Nanobody variants against holo-[acyl-carrier-protein] synthase

The target is holo-[acyl-carrier-protein] synthase: MGVSGIGLEVIDVAAFLAQLDTDGSRFTMEAFTVAEREHAGESDPTRAQRLAARLAAKLAFLQAVSKSCMLDSSALDSADLSEVEVVNDTYGRPSLRVSGQLEVLVRARLGNDWVAHVSLTHDGPTAAAVVVLESP

The starting nanobody, numbered sequentially rather than by an antibody scheme: QVQLQESGGGLVQPGGSLRLSCAASGFPVSNSVMSWVRQAPGEGREWVSSIKPLSGTTYYADSVKGRFTIARDNVKNTLYLLMDSLKSDDTAVYYCARNRMMRPFDYSWGQGTQVTVSS

Folding the sequences together gives this model.
Amino acid sequence: MGVSGIGLEVIDVAAFLAQLDTDGSRFTMEAFTVAEREHAGESDPTRAQRLAARLAAKLAFLQAVSKSCMLDSSALDSADLSEVEVVNDTYGRPSLRVSGQLEVLVRARLGNDWVAHVSLTHDGPTAAAVVVLESP
Amino acid sequence: QVQLQESGGGLVQPGGSLRLSCAASGFPVSNSVMSWVRQAPGEGREWVSSIKPLSGTTYYADSVKGRFTIARDNVKNTLYLLMDSLKSDDTAVYYCARNRMMRPFDYSWGQGTQVTVSS
């Protein structure tokens, strides 16, 4: 196993919150699974920050895939972000579950034994994530 | 250059129907999140409906669910909103909007088309 790609994404939480509240966008329903929205909590004062961190993780994953697979910039324009799910264990540690057409693409390019490592956080006005892809 | 042009608005009585169109150029409608958003006079914009790229999964605001249908024609590169059972509180300017899933903050907007529902 070796590192085949790295992605990093930083999100301005205020800009993200404006997206969540903007009449012209419903991307929380489009980009997040039910489980991700439930984990963020409807009444939690850090909900926007936690969702922004999950979005950062999804985008960092796609950046890592783009680099690892040497894809054209347009190949991931239509990616379904709900197919990259941030899941947490009982200790709150995040991992990525990839499904659907995105999983098919990644397996076709990296094989069946690829691994994604994720770390995400939020602090004040900022949410961020890093993803490291490994493959044999 | 991305361009969006709405049409099909007009005056209609309560209970009536309209079909809005949004002609798109500069990108395939199938590769973007396409949305309808409306704005009543003196109010903020309200999201109405969206359709995901490729899969075509559709989403609706609770206020329009069961009455409105979003659709796209990839050959004509056009987005539609079929509006049935119109109510007076559906009166608004209706906008077509586009963003890519990887670029959630990069919106393009049309000019809007007026829908007026009154007796």

All structures here are computed, so every effect on binding is a prediction rather than a measurement.

1. The variant with threonine in place of Pro104, in the binder's CDR3, is predicted to bind less strongly than the starting design. The proline makes no steady contact with the target, and the variant cannot be placed with confidence, so contacts do not explain the loss. Proline may help by restricting the loop's shape. The start remains the incumbent, the best design so far.

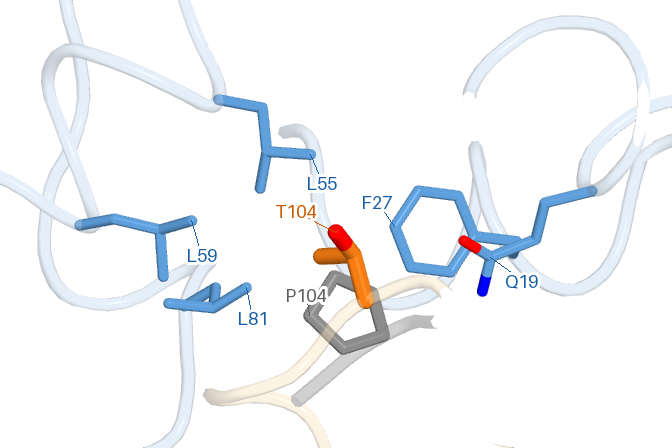
Threonine (orange) in place of Pro104 (gray), with target residues including Gln19, Phe27 and Leu81 in blue. Each close-up shows one of several predicted models, with close polar atoms joined by dashes; only those that persist from model to model count as bonds in the text.

2. As a result of putting threonine in place of Met101 in CDR3, predicted affinity increases. Methionine rests against the target's Ala79, Asp80 and Leu81. Threonine trades Asp80 for Asp77 and hydrogen-bonds to the backbone of Asp77 and Ala79, while its own backbone pairs with that of Asp77. A short side chain bearing a hydroxyl seems well suited to the exposed main chain of this target loop. The swap is kept.

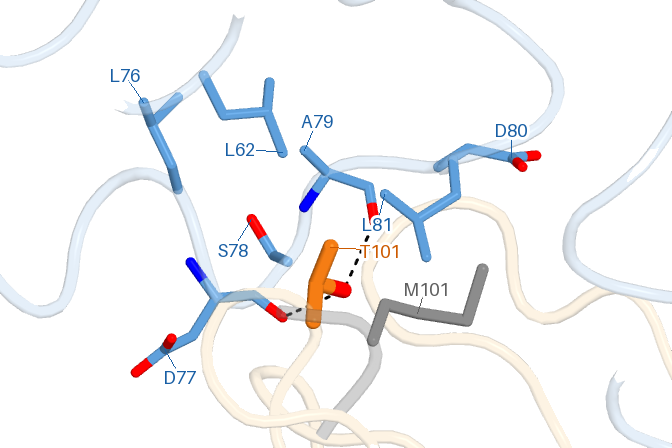
Threonine in place of Met101, beside the target's stretch from Leu76 to Leu81.

3. Following a swap to glutamate in place of Thr101, the binder is expected to bind far more weakly. No reliable pose emerges to compare with threonine's hydrogen bonds. A carboxylate cannot donate such bonds as a hydroxyl does, and it probably sits badly near the target's acidic Asp77. Thr101 stays.

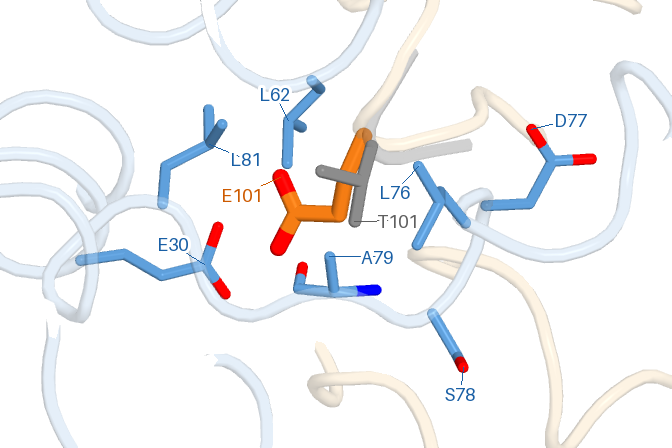
Glutamate in place of Thr101, with the target's Asp77, Ala79 and Leu81.

4. With tyrosine in place of Ser50 in CDR2, the variant is predicted to bind more strongly than the incumbent. Serine only grazes the target's Arg26 and Glu30 in the incumbent, whereas tyrosine lies against both and hydrogen-bonds to the Glu30 backbone. Glu30 also gains contact with the binder's Val33 and loses it with Tyr59. The ring presumably covers a stretch of helix that serine can hardly reach. This becomes the incumbent.

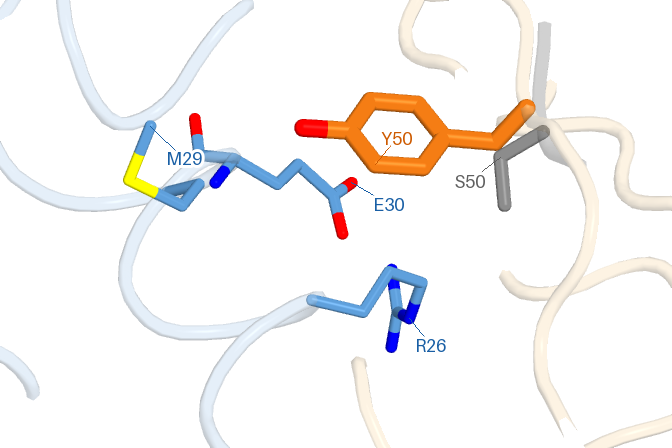
Tyrosine in place of Ser50, with the target's Arg26, Met29 and Glu30.

5. With asparagine in place of Pro53 in CDR2, computed affinity decreases. Proline sits against the target's Ser78, which asparagine only brushes, and a new contact between the binder's Leu54 and the target's Ala79 does not make up the difference. The compact, rigid ring probably suits this turn. Pro53 is retained.

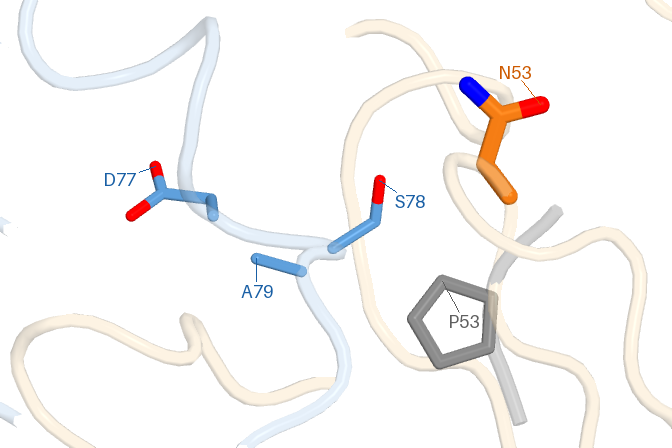
Asparagine in place of Pro53, near the target's Asp77, Ser78 and Ala79.

6. Following a swap to tryptophan in place of Tyr50, the binder is predicted to bind about as strongly as before. Tryptophan keeps the contact with the target's Arg26 but gives up both the packing and the hydrogen bond at Glu30. That this costs so little suggests that an aromatic face against Arg26 matters more than the bond. The incumbent keeps Tyr50.

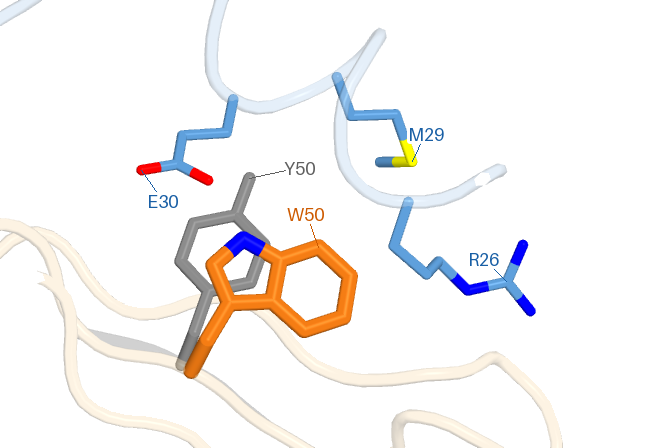
Tryptophan in place of Tyr50, with the target's Arg26, Met29 and Glu30.

7. The variant carrying isoleucine in place of Pro104 is modelled as binding far less strongly than the incumbent. By now the proline touches the target's Phe27, and isoleucine does too. The binder's Trp47 and Tyr107 even gain contacts, with the target's Thr22 and Gln19 respectively, so the contacts leave the drop unexplained. Taken with the threonine result, it points to a need for proline's backbone constraint. The swap is dropped.

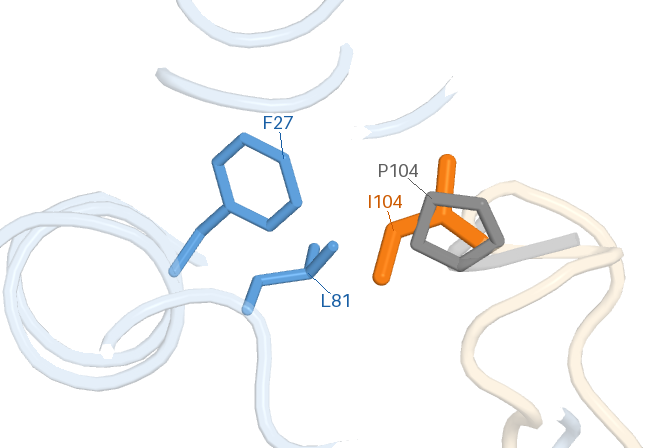
Isoleucine in place of Pro104, beside the target's Phe27 and Leu81.

8. As a result of putting tyrosine in place of Arg100 in CDR3, predicted affinity falls. Arginine lies against the target's Asp77 and forms a salt bridge with it, while the uncharged tyrosine scarcely reaches it. The neighbouring Thr101 also loses its backbone pairing with Asp77, although the binder's Leu54 picks up the target's Gln101. The salt bridge may therefore help hold the two main chains together. Arg100 stays.

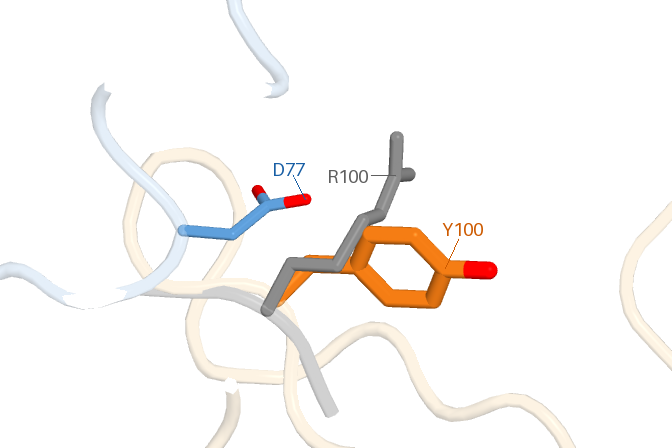
Tyrosine in place of Arg100, with the target's Asp77.

9. Following a swap to aspartate in place of Thr101, the binder is expected to bind much more weakly. Its pose is too uncertain to say what becomes of threonine's bonds to the target's Asp77 and Ala79. Aspartate is close to threonine in size yet fares badly, as glutamate does, which implicates the negative charge or the missing hydroxyl more than length. The incumbent stands.

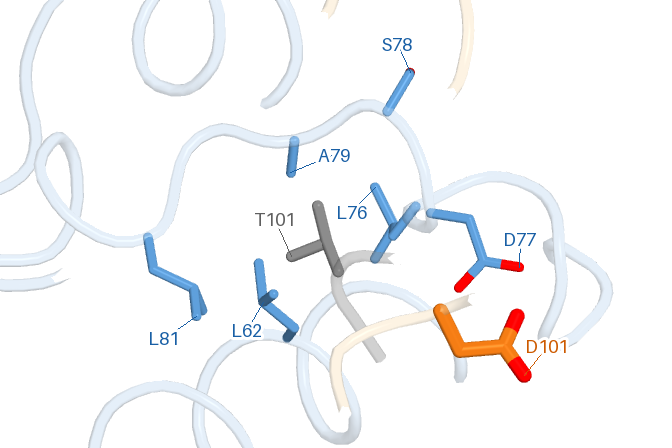
Aspartate in place of Thr101, laid onto the earlier design's pose, with the target's Asp77, Ala79 and Leu81.

10. With lysine in place of Arg103 in CDR3, the variant is predicted to bind about as strongly as the incumbent. Arginine makes only glancing contact with the target's Asp77, and lysine has no consistent partner. The swap preserves the positive charge, and there is apparently little contact to lose. Arg103 is left in place.

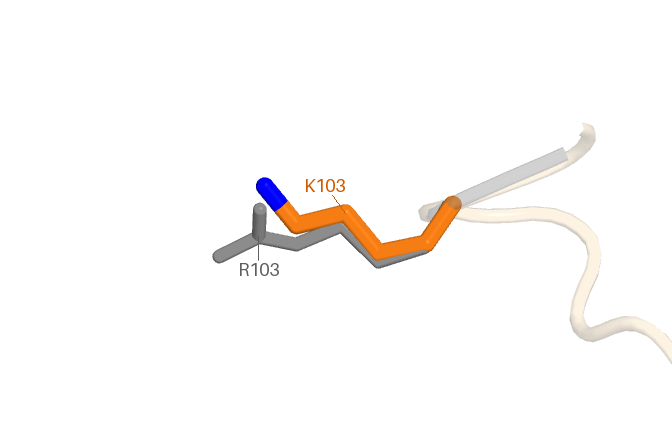
Lysine in place of Arg103, with no target residue close enough to be drawn.

11. With phenylalanine in place of Met102 in CDR3, computed affinity drops sharply. Methionine nestles against the target's Leu62, Leu76 and Asp77, and its backbone hydrogen-bonds to Asp77. Phenylalanine still meets both leucines but loses both interactions with Asp77. The site likely accommodates a flexible hydrophobic chain, whereas a rigid ring displaces the binder's backbone. Met102 is retained.

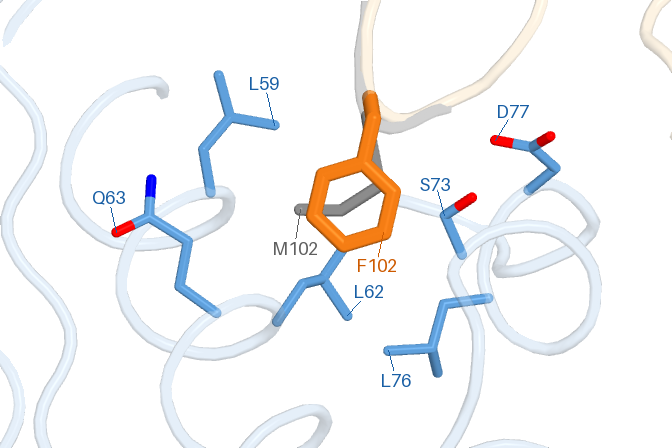
Phenylalanine in place of Met102, among target residues including Leu62, Leu76 and Asp77.

12. Following a swap to phenylalanine in place of Tyr50, the binder is predicted to bind more strongly. The hydrogen bond to the target's Glu30 backbone disappears, but the ring still covers Arg26 and Glu30 and now meets Met29 too. As with tryptophan, that bond looks dispensable, and the broader packing along the helix may explain the gain. This variant becomes the incumbent.

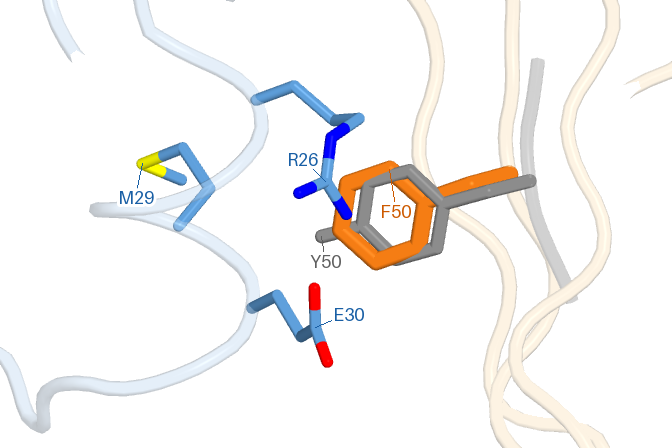
Phenylalanine in place of Tyr50, with the target's Arg26, Met29 and Glu30.

13. The variant with isoleucine in place of Val33, in CDR1, is expected to bind about as well as the incumbent. Both side chains lean on the target's Glu30, and the extra carbon finds no new partner. The position seems to tolerate either branched residue, and Val33 stays.

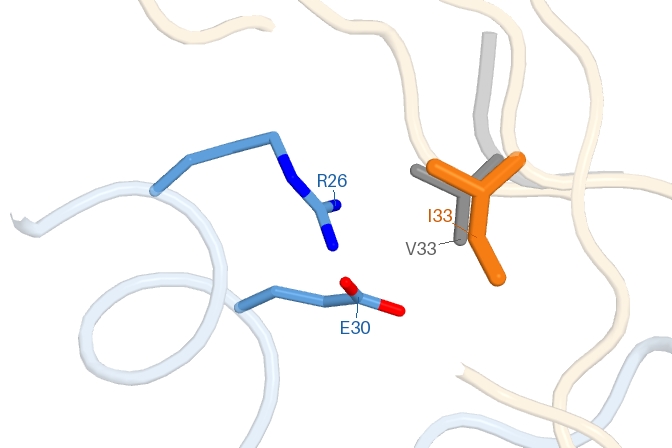
Isoleucine in place of Val33, near the target's Arg26 and Glu30.

14. As a result of putting leucine in place of Pro53, predicted affinity decreases greatly. Leucine preserves the contact with the target's Ser78, so local packing does not explain the loss. Over in CDR3, however, Tyr107 no longer rests on the target's Asp23. Since asparagine also loses ground here, proline may set the shape of CDR2 and thereby how the whole binder sits. Pro53 is kept.

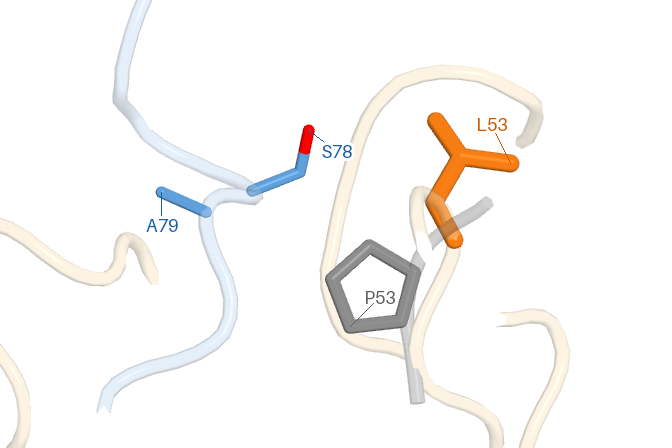
Leucine in place of Pro53, beside the target's Ser78 and Ala79.

15. Following a swap to glutamate in place of Phe105 in CDR3, the binder is predicted to bind far more weakly. Phenylalanine fits against the target's Phe16, Gln19 and Phe27, while the variant has no trustworthy pose. Replacing a ring with a charge at this largely aromatic patch would plausibly forfeit the packing and add the cost of stripping water from a carboxylate. The incumbent is unchanged.

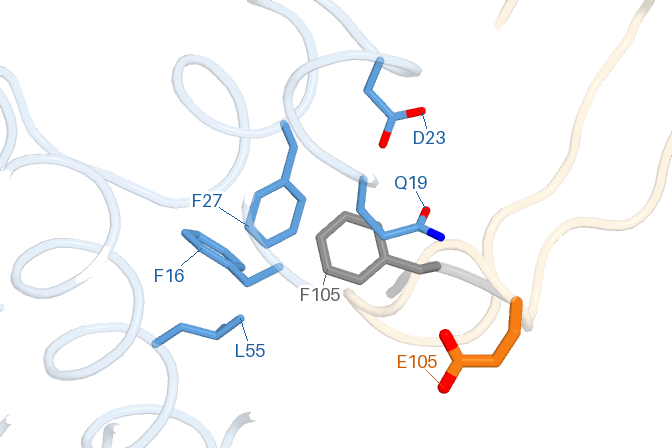
Glutamate in place of Phe105, laid onto the earlier design's pose, with the target's Phe16, Gln19 and Phe27.

The best design overall carries phenylalanine in place of Ser50 and threonine in place of Met101. It is predicted to bind far more strongly than the start, though its interface is modelled with only moderate confidence.

Its sequence: QVQLQESGGGLVQPGGSLRLSCAASGFPVSNSVMSWVRQAPGEGREWVSFIKPLSGTTYYADSVKGRFTIARDNVKNTLYLLMDSLKSDDTAVYYCARNRTMRPFDYSWGQGTQVTVSS

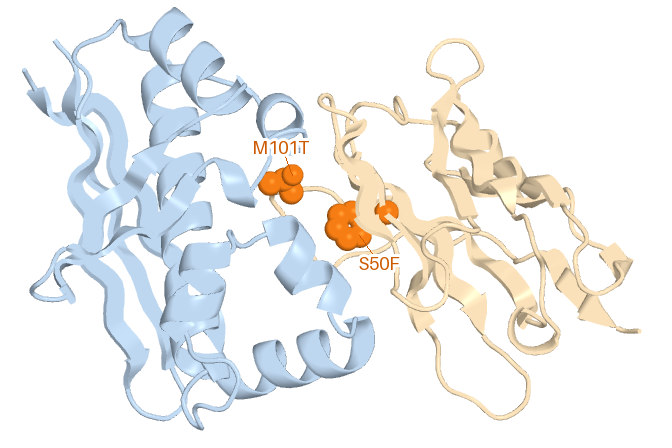
The whole final complex, with the target pale blue, the binder pale orange and the side chains that differ from the start as orange spheres.

Around the target's Asp77, the predictions favor three consecutive binder residues with distinct jobs: Arg100 for the salt bridge, Thr101 for hydrogen bonds to the target's backbone, and a flexible, hydrophobic Met102 against Leu62 and Leu76. On the helical surface from Phe16 to Glu30 they favor aromatic rings, with the binder's Phe105 against Phe16 and Phe27, and its Phe50 across Arg26, Met29 and Glu30. The binder's Lys52 forms a salt bridge with the target's Asp80, and its Tyr107 hydrogen-bonds to Asp23 and Arg26, but no variant tests either.

The predictions also favor keeping the binder's prolines at 53 and 104, probably for loop shape, while conservative swaps at 33 and 103 make little difference. They count against acidic side chains at 101 and 105, tyrosine at 100 and phenylalanine at 102.